# Fitting an antibody Fv to a Caenorhabditis auriculariae BTB domain

This site mixes acidic and basic side chains with tyrosines and small residues, spread over helices and loops. A binder has to match those charges and cover the uncharged surface without crowding it. The target is a BTB domain-containing protein from Caenorhabditis auriculariae, possibly just one domain of it. Every structure and binding verdict here comes from prediction, not measurement.

Target sequence: MVFDCTVTLNVGGQLFYTRRSTLANRGENELYKIYSGQTMAESNGTYFIDRDPTLFRYILNYLRDGRVIFPDDPLIMAQLFQEAKALGLEELAEKISLSSKNATGYHDFKF

Starting Fv: VH: DVQLQESGPSLVKPSQTLSLTCSVTGDSFTNRLWSWIRKFPGNRLEYMGYVDLDGNTRYNPSLKSRISITRDTSKNQYYLDLNSVTTEDTATYYCANEQGNYWGQGTLVTVSA VL: DIVLTQSPATLSVTPGNSVSLSCRASQSVAKNLHWYQQKSHESPRLLIKAVSTLMSGIPSRFSGSGSGTDFTLSINSVETEDFGMYFCQQSLRFPRTFGGGTKLEIK

Predicted complex (target, then binder):
């Protein structure tokens, strides 16, 4: 019996693959609802997320590792905050909102 | 309308397996995760683990390999097995949905020689 | 595991007065903090989800606030049916953990 299968996420038309357990790592959010079965798969077995995929890799790394590294760019910060709020990732959204410009040119968020 | 009821023996001897059943009625498949929680004497609550409708489980590491949570979807029943019990496993055992808004009434299980 | 510390352990109050119950987390849980009430010989009852969302059927005299590590459950004008145990619970990290509880009793 397989307890930690791969799940396929369709984020705005781009496919992402991750372990099912990854979706349960950081509280009750829109990804957790996929894990818990509250969000139904599409007929082809994928889970559709009506979001732009551009920054979604950062979302997945946050869920995988409890850590995410991304550029210190005001537009990226604003967009990632928007995505975190949309997905119910309140821990990540809070950290972004409390952060200031970083002289190293990137942020390394550890949770 | 959703109702949960725990059942099983109220007395278990040390080293034996504690086995409980949670019977669920009135659920229209909106609840897909079901959990076991216990309350020790002295009001300490411990989350034990859950099972989903696909049979996937997640257990509190404090219970190690002693815990097993299983299900019978045709009967809408969820089962707790706790192996090798000691007097420290004496508690009131509850089943609940994962969101925490439906709970059984609880069953006291005493582990005593 | 994330440890939740509730204070005070016991709180004596005259009906009609207001009280606040404290829950502190060993690390930030953001808004993944919930409050339960448990009266003698009853099951826990979910009062407030996600810090401040009052569950259906819970009186408006209950409210919650806080974020991160420090959380408060407030009861405005305590009524006699409010006496019992109150627990906080976090859902950020598995396993979910509960605080040690605050007993609200009549003064």
């Amino acid at each position: 019996m397989v307890f930690d299968c791969t799940v396929t996420l369709n984020v705005g038309g781009q496919l992402f693959y991750t372990r099912r357990s990854t979706l349960a790592n950081r509280g009750e959010n829109e990804l957790y609802k996929i894990y818990s079965g509250q969000t139904m798969a599409e007929s082809n077995g994928t889970y559709f997320i009506d979001r732009d995929p551009t920054l979604f890799r950062y979302i997945l790394n946050y869920l995988r590792d409890g850590r995410v590294i991304f550029p210190d760019d005001p537009l990226i910060m604003a967009q990632l905050f928007q995505e975190a709020k949309a997905l119910g990732l309140e821990e990540l959204a809070e950290k972004i909102s409390l952060s200031s410009k970083n002289a190293t040119g990137y942020h390394d968020f550890k949770f | 309308d959703v109702q949960l009821q725990e059942s099983g023996p109220s007395l278990v001897k040390p080293s034996q397996t504690l086995s409980l059943t949670c019977s669920v009625t009135g659920d229209s498949f909106t609840n897909r995760l079901w959990s076991w929680i216990r309350k020790f004497p002295g009001n300490r609550l411990e989350y034990m683990g859950y099972v989903d409708l696909d049979g996937n489980t997640r257990y509190n590491p404090s219970l190690k390999s002693r815990i097993s949570i299983t299900r019978d979807t045709s009967k809408n029943q969820y089962y707790l097995d706790l192996n090798s019990v000691t007097t420290e496993d004496t508690a009131t055992y509850y089943c609940a949905n994962e969101q925490g808004n439906y709970w059984g009434q609880g069953t006291l299980v005493t582990v005593s020689a | 595991d994330i440890v939740l510390t509730q204070s005070p352990a016991t709180l004596s109050v005259t009906p009609g007065n207001s009280v606040s119950l404290s829950c502190r987390a060993s690390q930030s849980v953001a808004k993944n903090l919930h409050w339960y009430q448990q009266k003698s010989h009853e099951s826990p009852r979910l009062l407030i989800k996600a810090v401040s969302t009052l569950m259906s059927g819970i009186p408006s005299r209950f409210s919650g606030s806080g974020s991160g590590t420090d959380f408060t459950l407030s009861i405005n004008s305590v009524e006699t049916e409010d006496f019992g145990m109150y627990f906080c619970q976090q859902s950020l990290r598995f396993p979910r953990t509960f605080g040690g509880g605050t007993k609200l009793e009549i003064k």

Binder residues are marked VH or VL and numbered sequentially along each chain; unmarked residues are the target's. Each mutant is compared with the parent sequence, the best design so far.

## VL N32G + VL S91R

VL N32 grazes G27 and E28, and VL S91 packs against E28. The predicted binding call is a loss. No reliable pose emerges. Arginine could complement E28 but may be too long here, and glycine may loosen CDR-L1.

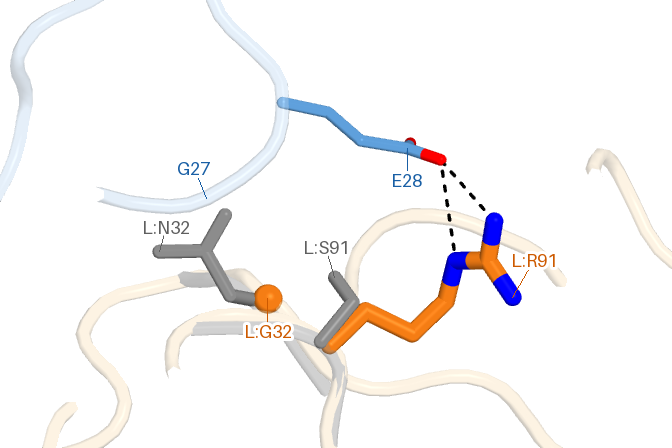
VL S91R and VL N32G near G27 and E28, with old side chains gray, new ones orange and target residues blue. Here and below, any dashes link polar atoms that lie close in one sampled model; the text counts only contacts that most of the models share.

## VH R32L + VH L33F

VH R32 lies against S36 and G37, and VH L33 against S36. The modelled interaction suffers. The mutant's placement is uncertain; a rigid phenyl ring may fit less well than leucine.

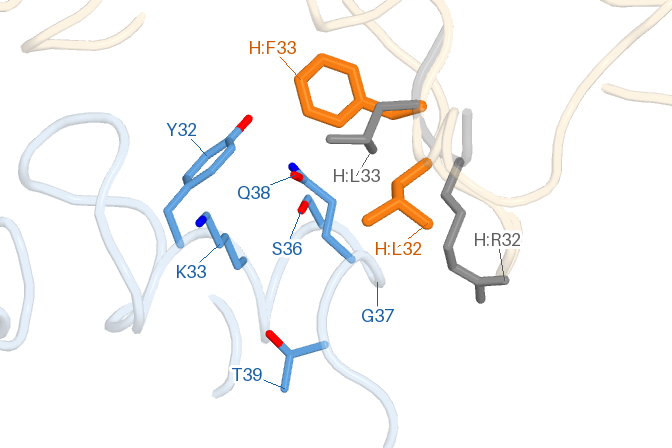
VH R32L and VH L33F, overlaid on the parent's pose, near Y32, S36 and G37.

## VH N56V + VL M55Q

VH N56 brushes V2 and F3, while VL M55 has no steady contact. Against the parent sequence, the predicted outcome is a gain. VH V56 packs on V2, and VL Q55 stays out of contact. Pairing two nonpolar valines is a plausible reason, though neither change is tested alone. Both carry forward.

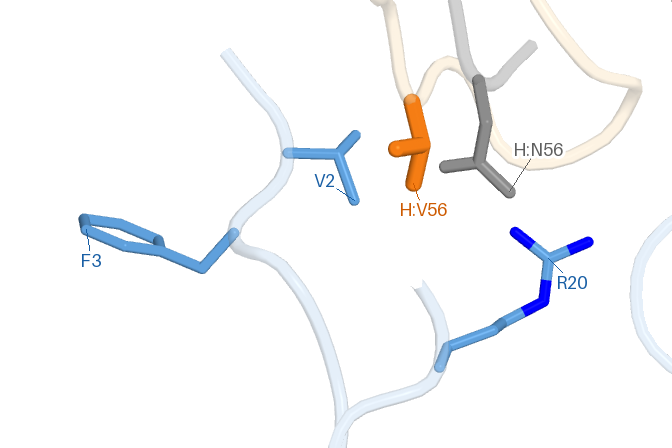
VH N56V near V2, F3 and R20.

## VH D52N + VL L92S

VH D52 forms a salt bridge with R20. VL L92 packs on R26 and E91 and shares a backbone hydrogen bond with G27. The short version: likely much worse binding. No pose is trustworthy. Asparagine removes a charge and serine removes nonpolar surface; either could be costly.

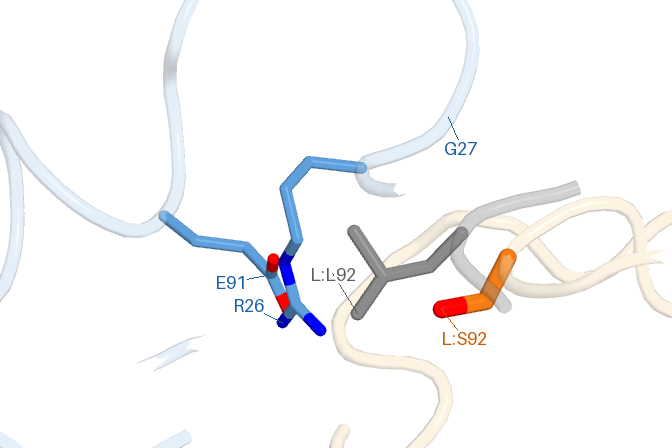
VL L92S near R26, G27 and E91.

## VH Y50F + VH R58Q

VH Y50 packs on Y35 and hydrogen-bonds to it, while VH R58 skims A24 and N25. With these changes, the predicted complex is far weaker. Its geometry is unresolved. Phenylalanine lacks the hydrogen-bonding hydroxyl, a likely cost, although VH R58Q may contribute.

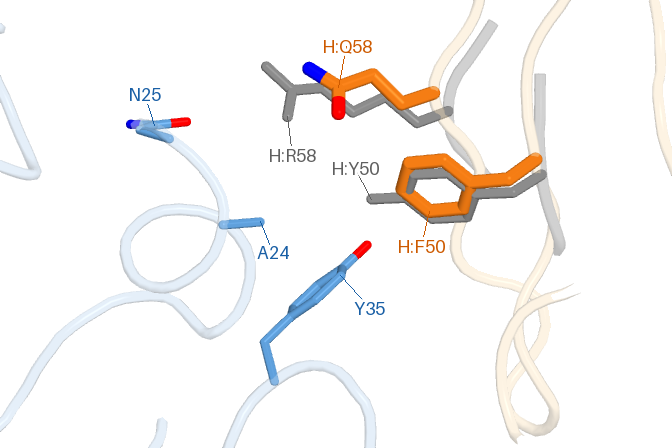
VH Y50F and VH R58Q near A24, N25 and Y35.

## VL S91D + VL L92Y

VL S91 rests on E28, and VL L92 meets R26, G27 and E91. The computed call is a large loss. The mutant finds no convincing pose. Aspartate may repel E28, and tyrosine may overfill the leucine's space.

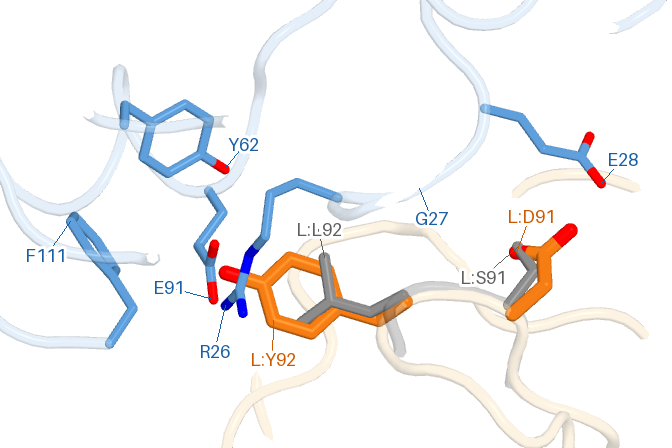
VL L92Y and VL S91D, overlaid on the parent's pose, near R26, G27, E28 and E91.

## VH L33R + VH D52Y

In this parent, VH L33 packs on Y35 and S36, and VH D52 pairs with R20. The predicted interaction suffers. New contacts cannot be assigned, but removing an acid and adding a base near R20 is plausibly unfavorable.

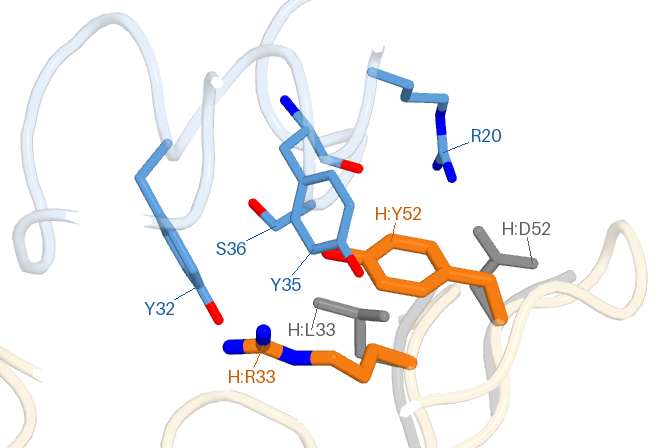
VH D52Y and VH L33R, overlaid on the parent's pose, near R20, Y35 and S36.

## VH L33H + VH D54E

VH L33 covers Y35 and S36, while VH D54 only grazes V2 and R20. Relative to the parent sequence, the modelled outcome is a large loss. Placement is unreliable. Histidine's polar ring may be a poor substitute for leucine, and the longer acid may also fit badly.

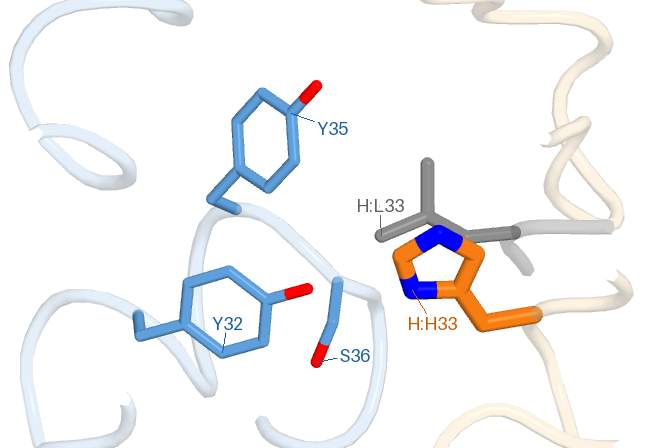
VH L33H near Y32, Y35 and S36.

## VL K31I + VL L92S

VL K31 packs against E90, and VL L92 against R26 and E91. In short: likely much worse binding. No dependable pose results. This second large drop with VL L92S casts suspicion on the small serine, though losing a lysine beside acidic E90 could also matter.

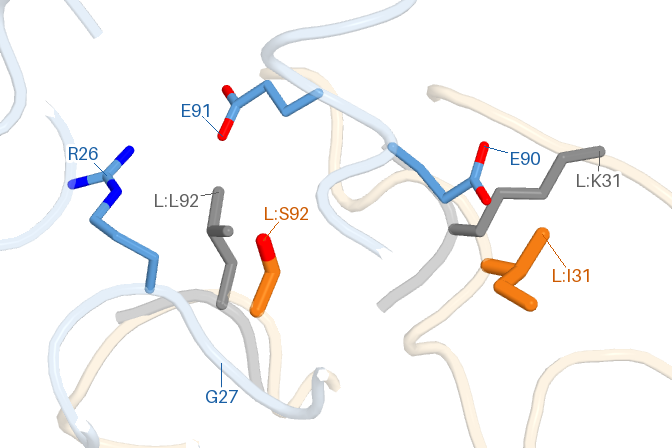
VL L92S and VL K31I near R26, G27, E90 and E91.

## VH R32N + VL K49H

VH R32 touches S36 and G37 near the like-charged R20. VL K49, a framework residue, forms a salt bridge with E28. Once both change, the computed complex is far weaker. Its arrangement is uncertain. Shorter, mostly neutral histidine probably cannot sustain the bridge, which may outweigh any relief of repulsion at R20.

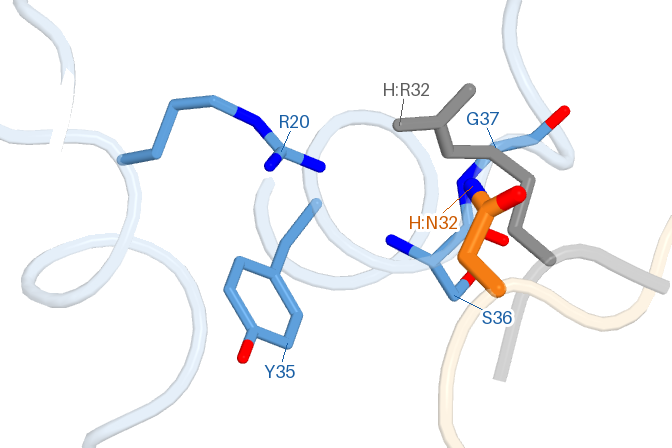
VH R32N near R20, Y35, S36 and G37.

## VH D54E + VL K49R

VH D54 lightly touches V2 and R20, and VL K49 pairs with E28. The predicted call is a loss. The model settles on no clear pose. Both changes preserve charge, suggesting that length or shape matters at one or both positions.

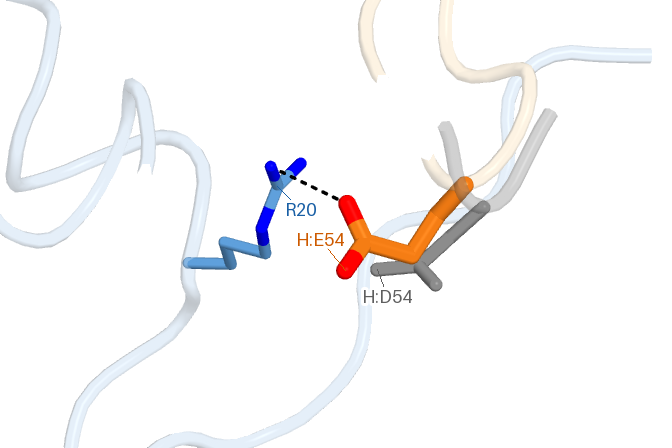
VH D54E near R20.

## VH L33W + VL A30V

VH L33 sits against Y35 and S36, and VL A30 against E90 and E91. The modelled interaction suffers badly. No credible pose is found. Both replacements add bulk where the surfaces already meet, so crowding is a reasonable guess.

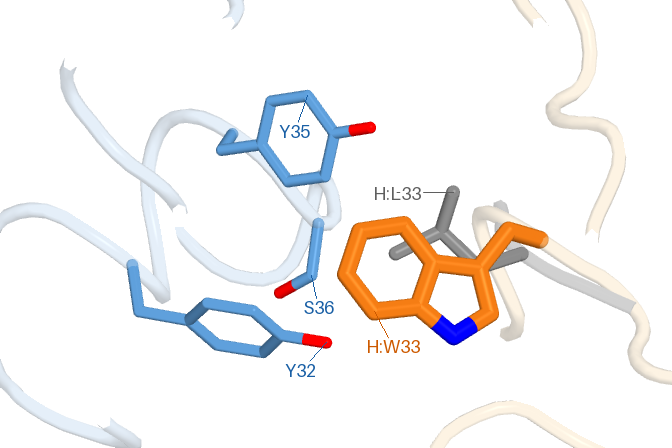
VH L33W, overlaid on the parent's pose, near Y32, Y35 and S36.

## VH R58L + VL H34K

VH R58 brushes A24 and N25, and VL H34 brushes E28. Compared with the parent sequence, the predicted outcome is about a wash. VH L58 has no steady contact. VL K34 forms a salt bridge with E28, but VL K49 and VL R96 lose theirs, so the new lysine seems merely to displace existing partners. The parent stays.

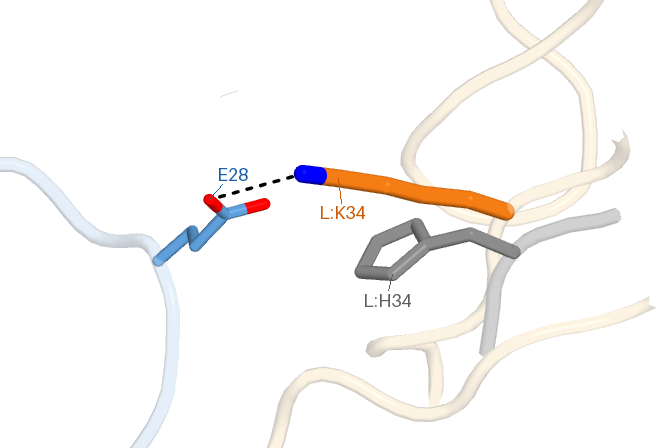
VL H34K near E28.

## VH F29I + VH Q99L

VH F29 has no steady contact. VH Q99, hydrogen-bonded to Q38 in the starting design, only grazes it in this parent. The short version: likely much better binding.

VH L99 packs on Q38, while VH I29 stays off the target. VH D52 gains packing and a hydrogen bond with Y35, and VH L53 gains packing on S36. VH R32 leaves S36, G37 and its unfavorable neighbor R20. Leucine packing and a resettling of the VH loops may both help, but credit cannot be divided between the changes. Both carry forward.

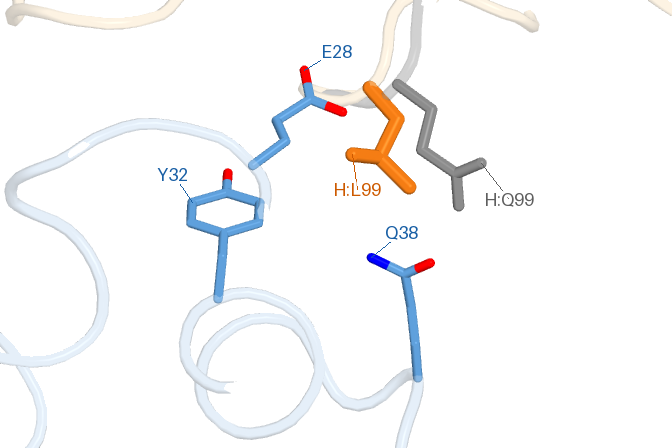
VH Q99L near E28, Y32 and Q38.

## VH L53R + VL L92I

VH L53 packs on S36, and VL L92 meets R26, G27 and E91. With these changes, the predicted complex is weaker. VH R53 packs on S36 and G37 and hydrogen-bonds to the backbone of I34 and Y35, but approaches positive R20. VL I92 keeps the packing and loses the backbone bond to G27. Repulsion and that lost bond may outweigh the additions.

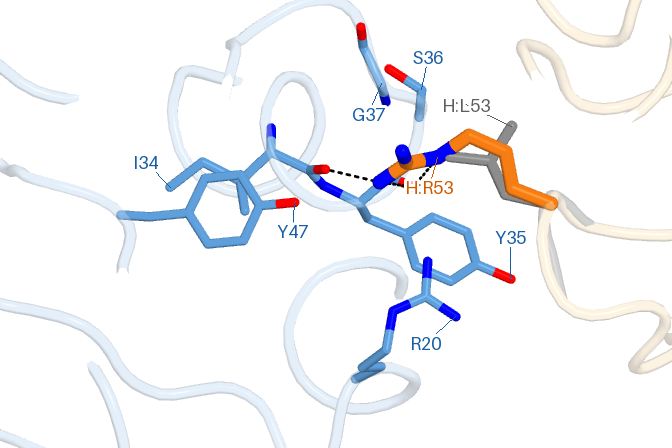
VH L53R near R20, I34, Y35, S36 and G37.

## VL S28Y + VL L92I

VL S28 hydrogen-bonds to E94, and VL L92 contacts R26, G27 and E91. The computed call is a loss. VL Y28 retains the E94 bond and packs on E91 and E94, while VL H34 and VL S91 gain hydrogen bonds to E28. VL I92 keeps the G27 bond this time but leaves R26, and VL A30 leaves E91. The contacts do not clearly explain the drop; isoleucine's branching may fit poorly in both VL L92I mutants.

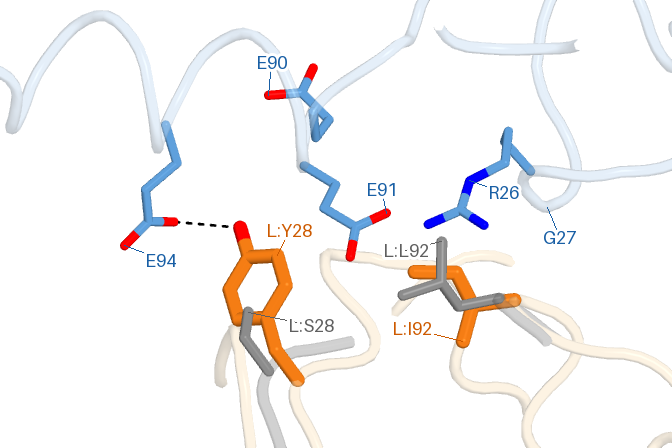
VL L92I and VL S28Y near R26, G27, E91 and E94.

## The resulting design

The best design carries VH F29I + VH N56V + VH Q99L + VL M55Q. It is predicted to bind far better than the start, with a confidently modelled interface.

Final Fv: VH: DVQLQESGPSLVKPSQTLSLTCSVTGDSITNRLWSWIRKFPGNRLEYMGYVDLDGVTRYNPSLKSRISITRDTSKNQYYLDLNSVTTEDTATYYCANELGNYWGQGTLVTVSA VL: DIVLTQSPATLSVTPGNSVSLSCRASQSVAKNLHWYQQKSHESPRLLIKAVSTLQSGIPSRFSGSGSGTDFTLSINSVETEDFGMYFCQQSLRFPRTFGGGTKLEIK

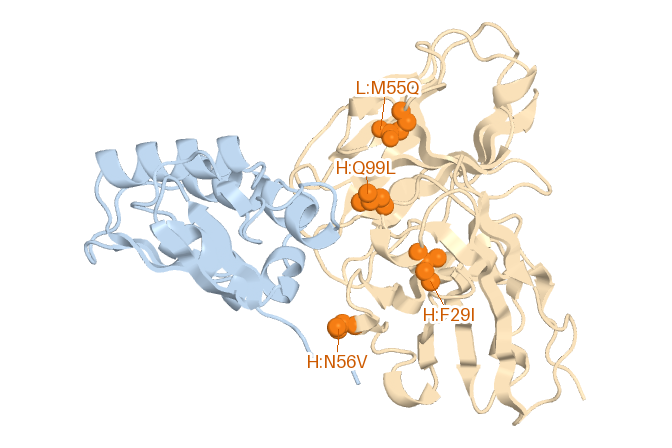
The final complex, with the target pale blue, the binder pale orange and side chains that differ from the start as orange spheres.

## What this target wants

Because every change comes paired, these preferences are inferences. On VH, the predictions favor aliphatic packing: L33 on Y35 and S36, L53 on S36, V56 on V2 and L99 on Q38. They also favor keeping polar partners: VH Y50 and VH D52 for Y35, VH E98 for Y32, and the short acid VH D54, which forms a salt bridge with R20 in the final model.

On VL, they favor basic K49 and R96 around the target's E28, with small VL S91 alongside. Leucine suits VL 92, packing on R26 and E91 while its backbone bonds to G27. Small VL A30, basic VL K31 and hydrogen-bonding VL S28 line the acidic patch of E90, E91 and E94.

The predictions argue against rings or arginine at VH 33, replacing VL L92, new positive charge near R20 and an acid beside E28. Another base at E28 brings no evident benefit, and even changes that preserve charge or add contacts can weaken predicted binding.